# Mutating a nanobody against a putative transcriptional regulator

The target was a putative transcriptional regulator, possibly a single domain of the full protein. Its binding site combined helices and loops, with both hydrophobic and polar side chains.

Target sequence: MGSYFVYDQIKKEELIRSLTDQLTVLRTKAEVSQEQLALVIGISRQTYSTIETKKKQMSWQIYMALILYFNSNEKTKKLLHTIVEVPDGIKD

Starting nanobody (VHH): QVQLQESGGGLVQAGGSLRLSCAASGSNISNLFVGWYRQAPGKQREFVAISLGGLTLYAGSVKGRFTISRDNAKNTVYLQMNSLEPEDTAVYYCNVLQQDDEYWGQGTQVTVSA

Folding the sequences together gives this model.
């Protein structure tokens, strides 16, 4: 079925674009393959690849899952925070 | 394919506690990305708490007061809300990401009176 809610797409699209531009760098720093990262966040590798190669825009839920992953990984946490604002306020 | 039903909302005085439940059917959600979001009238929907594989992230406004947890035997996700404030008044929604599809519940109203 379709969406039940109206989203503020402008800000979400800006954050998604910022994260997408650095996805390959973040994933490489985390030392995981596209397949491994896709599996962890619950999408197909093909979907992940279309997102990382900018053929399709990720959904907001995929964005939040990726932020959770990269923010929880010490190898990527600092870089992530230079790319997007993580909304949790105070880190650890 | 996944159906989500929130419950546990209601009217509570400031300083009180509520526990929201999100019962899932149609598929097991134990290892899936799940989240709680909320929307107050006239405001944007905002994330509250998200969880994936034991990892959690909380919005700054609820950190230390709210806890997301799971009961895998009941295929249910919880949001324990303590020290509630009037600003927590909103409709709360749970969300699951499974195999490229996003699933949402219908929401449960939480109203915190002064």
């Amino acid at each position: 079925m379709g969406s039940y809610f109206v989203y503020d797409q402008i800000k979400k699209e800006e954050l998604i674009r910022s994260l997408t531009d650095q996805l390959t760098v973040l994933r490489t720093k985390a030392e995981v393959s596209q397949e491994q990262l896709a599996l962890v966040i619950g999408i197909s590798r093909q979907t992940y690849s279309t997102i990382e190669t900018k053929k399709k825009q990720m959904s907001w839920q995929i964005y939040m899952a990726l932020i959770l992953y990269f923010n929880s990984n010490e190898k990527t946490k600092k870089l992530l925070h230079t790319i997007v604002e993580v909304p949790d306020g105070i880190k650890d | 394919q996944v159906q989500l039903q929130e419950s546990g909302g209601g009217l509570v005085q400031a300083g009180g506690s509520l526990r929201l439940s999100c019962a899932a059917s149609g598929s097991n959600i134990s290892n899936l990305f799940v989240g709680w979001y909320r929307q107050a009238p006239g405001k944007q929907r905002e994330f509250v708490a998200i969880s994936l594989g034991g990892l959690t992230l909380y919005a700054g406004s609820v950190k230390g007061r709210f806890t997301i947890s799971r009961d895998n035997a009941k295929n249910t996700v919880y949001l324990q809300m303590n020290s509630l404030e009037p600003e927590d008044t909103a409709v709360y929604y749970c969300n699951v990401l499974q195999q490229d599809d996003e699933y949402w519940g219908q929401g449960t109203q939480v109203t915190v009176s002064a």

Residues are numbered sequentially along each chain, not by an antibody scheme. All structures and binding outcomes were predicted in silico rather than measured. Each round mutated the baseline, meaning the best design up to that point.

## Round 1: Q98->K

The predicted affinity with Q98->K roughly equaled that of the baseline. Both side chains at this CDR3 position only grazed target G42, so the added charge apparently found no partner. Framework Q44 lost contact with target D8, and the mutation was not kept.

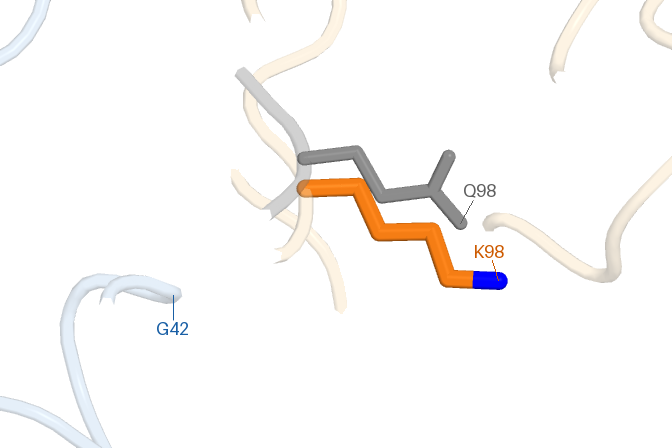
Q98->K beside target G42, with the old side chain in gray, the new one in orange and the target in blue. In every panel, a dashed line is a polar contact in that particular model; only those that persist from model to model count as bonds in the text.

## Round 2: F33->Q

When F33->Q was modeled, it appeared to impair binding severely. In CDR1, F33 had rested against target M64 and A65, whereas the variant could not be placed reliably. A polar amide was probably a poor substitute for an aromatic ring on this hydrophobic surface, and F33 stayed.

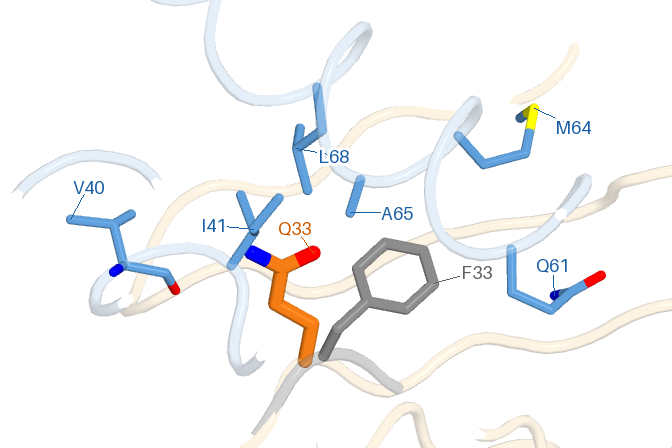
F33->Q overlaid on the earlier pose, with target V40, I41, Q61, M64, A65 and L68.

## Round 3: L52->K

Grafting L52->K onto the baseline greatly improved its predicted grip. This CDR2 leucine had contacted target V40, I41 and L68, while lysine retained only V40. Binder F33 gave up target M64 for V40 and I41, and binder I50 gained A65, although L55 and D100 lost their packing on target L68 and T47, respectively. The flexible lysine may have made room for the phenylalanine ring while leaving its own charge in solvent. This variant became the baseline.

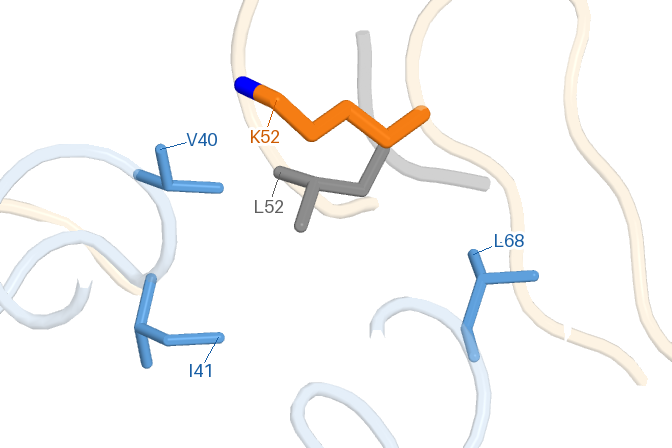
L52->K with target V40, I41 and L68.

## Round 4: Q98->N

The predicted verdict on Q98->N was steady binding. The shorter amide still only brushed target G42, again suggesting a peripheral position. Binder K63 gained a hydrogen bond to the target D88 backbone, and binder N95 lost its packing on target Q61. The baseline was retained.

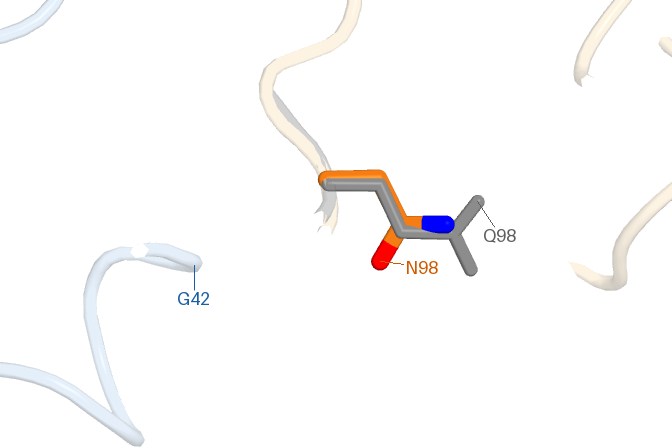
Q98->N beside target G42.

## Round 5: K52->F

Carrying K52->F, the binder was predicted to bind far worse than the baseline. Lysine had lain against target V40, but no dependable pose emerged with phenylalanine. Since leucine had also trailed lysine, a bulkier hydrophobic group here may have competed with binder F33 for space. K52 stayed.

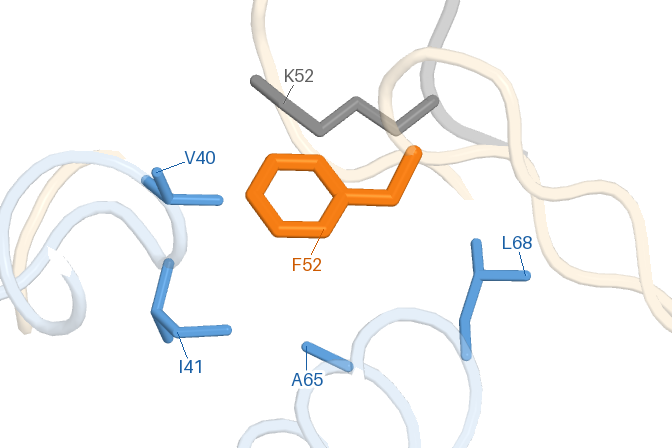
K52->F overlaid on the earlier pose, with target V40, I41, A65 and L68.

## Round 6: S51->R

Per the model, binding moved downward after S51->R. Both residues at this CDR2 position were marginal to target L68. Binder K52 traded packing on target V40 for a hydrogen bond to its backbone, L55 regained target L68, and L57 lost target V86. The large arginine may have unsettled the loop, and it was discarded.

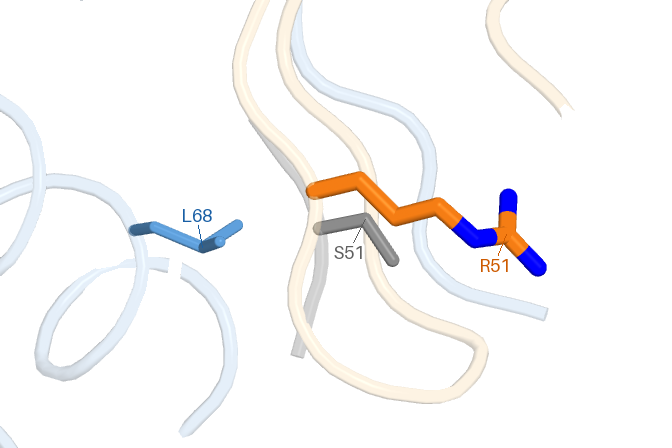
S51->R beside target L68.

## Round 7: L55->R/T56->V/Y58->W

The affinity predicted for L55->R/T56->V/Y58->W exceeded that of the baseline. Within CDR2, R55 lay against target S72 as leucine had, and V56 extended threonine's faint contact with target L68 to G89 and I90. W58 lacked tyrosine's backbone hydrogen bond with target D88 and only skimmed P87, D88 and G89. Binder K52 and N95 no longer packed against target V40 and Q61, respectively. These contacts did not explain the gain, and no single mutation could be credited. All three were carried forward.

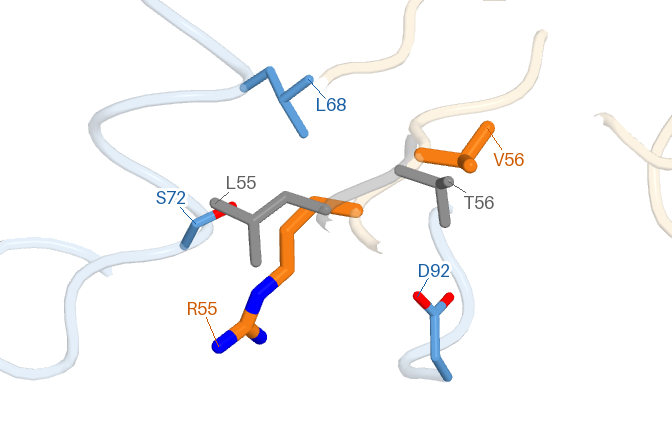
L55->R/T56->V with target L68, S72 and D92.

## Round 8: V56->S

In the model, V56->S appeared to leave binding unaffected. Valine's light contacts with target L68, G89 and I90 gave way to a backbone-to-backbone hydrogen bond with I90. That bond did not involve the serine hydroxyl, so the side chain seemed to matter little. V56 remained.

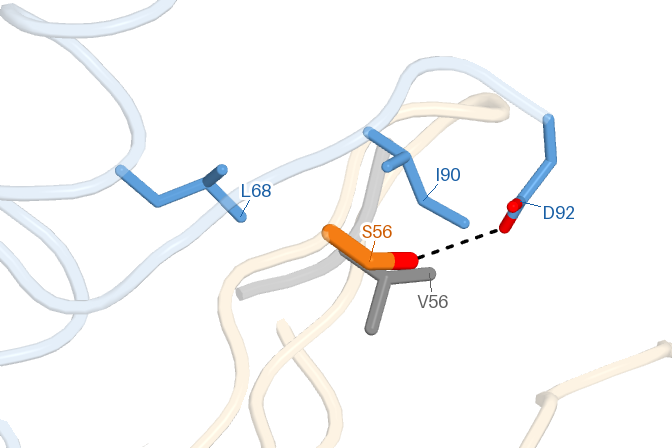
V56->S with target L68, I90 and D92.

## Round 9: L97->W

Introducing L97->W greatly loosened the baseline's predicted grip. The CDR3 leucine had packed against target I62. Tryptophan reached G42, Q61, I62 and A65 and formed a hydrogen bond to the I41 backbone. Despite this wider contact, the indole was probably too large to sit comfortably between those target segments, and it was dropped.

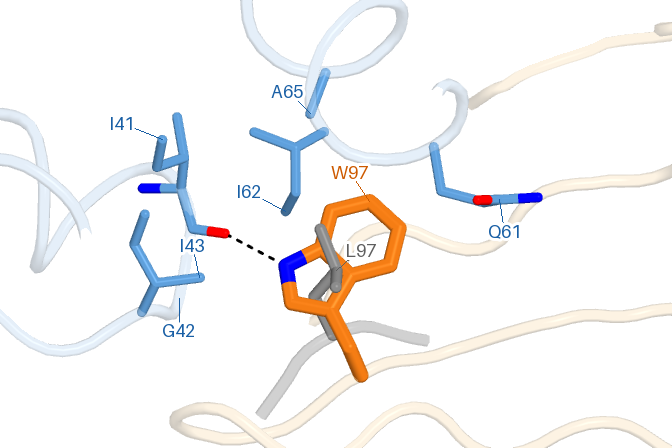
L97->W with target I41, G42, I43, Q61, I62 and A65.

## Round 10: G54->N/L57->Y/E102->S

For G54->N/L57->Y/E102->S, the computed verdict was much weaker binding. In CDR2, G54 had grazed target D92 and L57 had covered I67, L68 and V86. In CDR3, E102 had hydrogen-bonded to target S59 and leaned on Q61. The variant had no reliable pose. Tyrosine may have crowded the hydrophobic patch, or losing glycine may have strained the loop, but the effects could not be separated. None was kept.

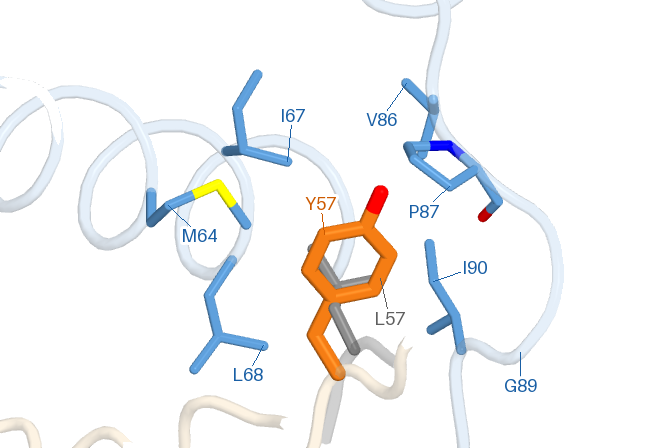
L57->Y with target M64, I67, L68, V86, P87, G89 and I90.

## Round 11: L97->I

With L97->I, the binder was expected to bind better than the baseline. Isoleucine preserved leucine's contact with target I62 and added G42 and Q61. Branching nearer the backbone plausibly filled the space more snugly without adding volume. This variant became the baseline.

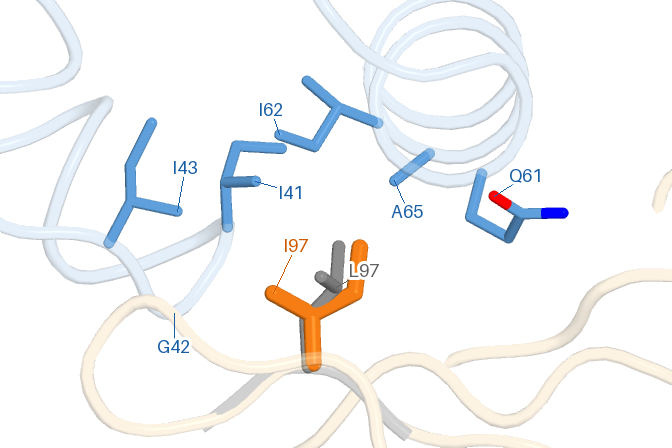
L97->I with target I41, G42, I43, Q61, I62 and A65.

## Round 12: N95->H

Modeled binding moved neither up nor down after N95->H. At the base of CDR3, histidine packed against target Q61, which asparagine had only brushed. However, binder I97 lost Q61, and binder F47 and L57 lost target P87, perhaps offsetting the new contact. N95 stayed.

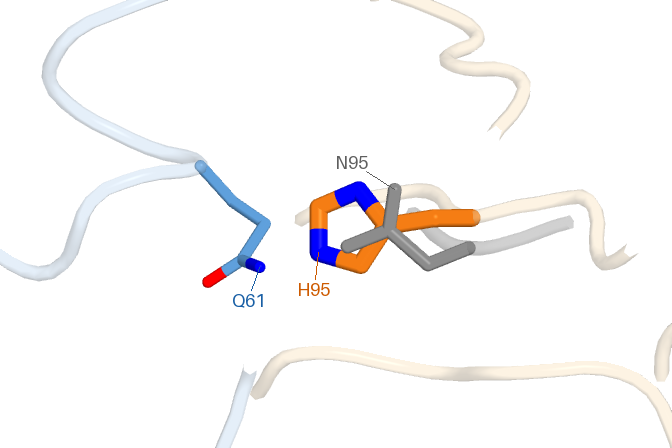
N95->H beside target Q61.

## Round 13: I50->D/L57->V/D100->L

The computed affinity of I50->D/L57->V/D100->L trailed the baseline's by a wide margin. In CDR2, I50 had covered target M64, A65 and L68, and L57 had spanned I67, V86, P87 and D88. In CDR3, D100 had hydrogen-bonded to target G42, S44 and T47. No credible pose remained. Placing a charge on a hydrophobic surface, shortening a packing residue and removing a polar anchor could each have contributed. All were discarded.

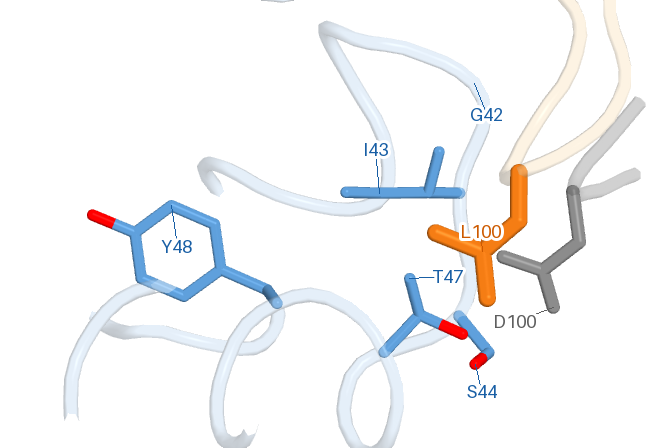
D100->L overlaid on the earlier pose, with target G42, I43, S44, T47 and Y48.

## Round 14: F33->W/A59->V/I97->V

Modeling F33->W/A59->V/I97->V suggested severely impaired binding. Binder F33 had lain against target V40, I41, A65 and L68, binder A59 had grazed F5 and P87, and I97 had contacted G42, Q61 and I62. The variant's placement was uncertain. The mutations may have overfilled some spaces and underfilled another, though none was tested alone. The baseline stood.

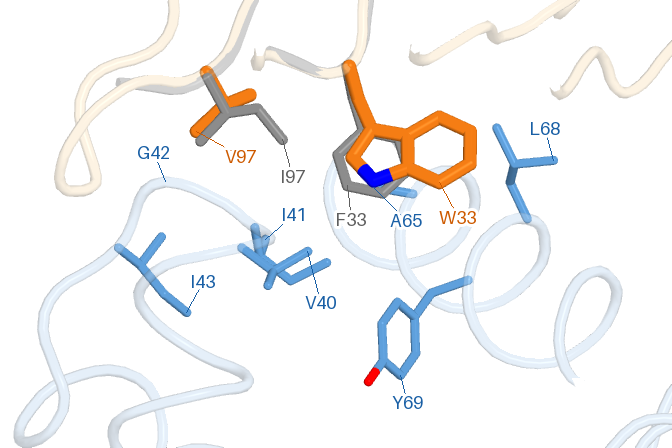
F33->W/I97->V overlaid on the earlier pose, with target V40, I41, G42, I43, A65, L68 and Y69.

## Round 15: E102->T

Adding E102->T left the predicted grip essentially unchanged. Threonine kept the contact with target Q61 but lost glutamate's hydrogen bond to S59, while framework Y37 gained target W60. The hydrogen bond therefore seemed dispensable, although E102 was retained.

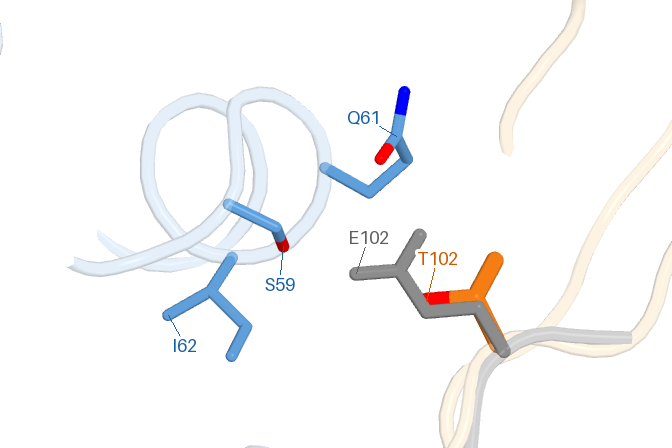
E102->T with target S59, Q61 and I62.

## Round 16: I97->F

The modeled verdict on I97->F was far poorer binding. Phenylalanine still met target Q61 and I62 but lost G42, and binder E102 lost its bond to target S59. Given round 15, that bond was an unlikely explanation. As with tryptophan, the ring probably fitted badly, and I97 stayed.

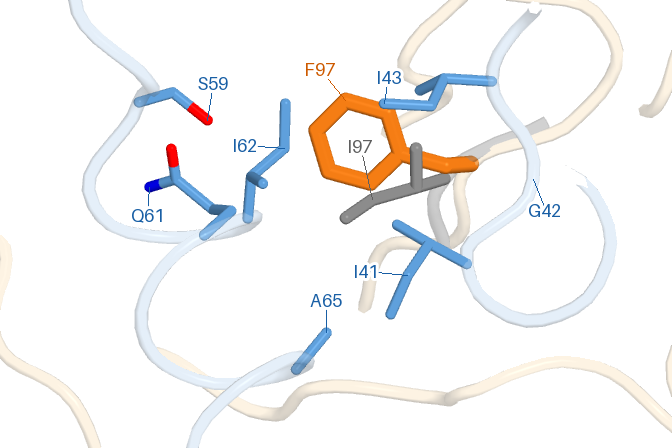
I97->F with target I41, G42, I43, S59, Q61, I62 and A65.

## The final design

The best design came from round 11 and carried L52->K/L55->R/T56->V/Y58->W/L97->I. It was predicted to bind far better than the starting nanobody, with a confidently modeled interface.

Final sequence: QVQLQESGGGLVQAGGSLRLSCAASGSNISNLFVGWYRQAPGKQREFVAISKGGRVLWAGSVKGRFTISRDNAKNTVYLQMNSLEPEDTAVYYCNVIQQDDEYWGQGTQVTVSA

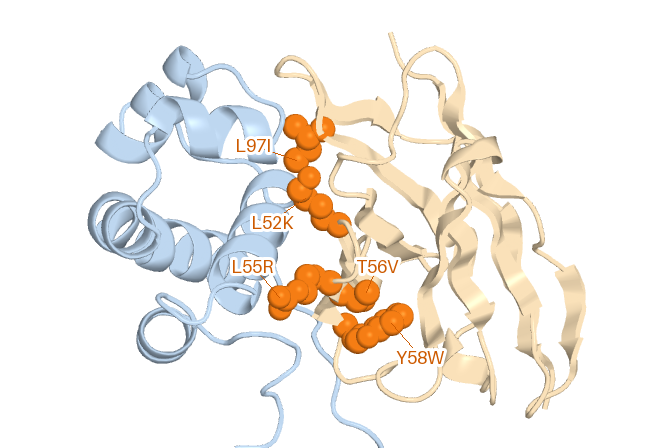
The final complex, with the target in pale blue, the binder in pale orange and side chains differing from the start as orange spheres.

## What the target wants from a binder

The predictions favored well-fitted hydrophobic side chains at the center. Binder F33 and I50 covered the target surface formed by V40, I41, M64, A65 and L68, while F47 and L57 reached P87. At binder position 97, facing target G42, Q61 and I62, isoleucine was preferred to leucine. At position 52, flexible, charged lysine was preferred to either hydrophobic residue tried.

Binder Q99 and D100 supplied hydrogen bonds along target G42 to T47, and Y37, E102 and W104 surrounded target Q61. The roles of F47, I50, L57, Q99, D100, Y37 and W104 were inferred from contacts, as none was mutated alone. R55, V56 and W58 were favored as a set, while positions 56, 95, 98 and 102 tolerated the single changes tried.

The predictions argued against aromatic rings at binder positions 52 and 97, glutamine at 33 and arginine at 51. Shape fit appeared to matter more than extra contacts or hydrogen bonds, which did not by themselves improve modeled binding.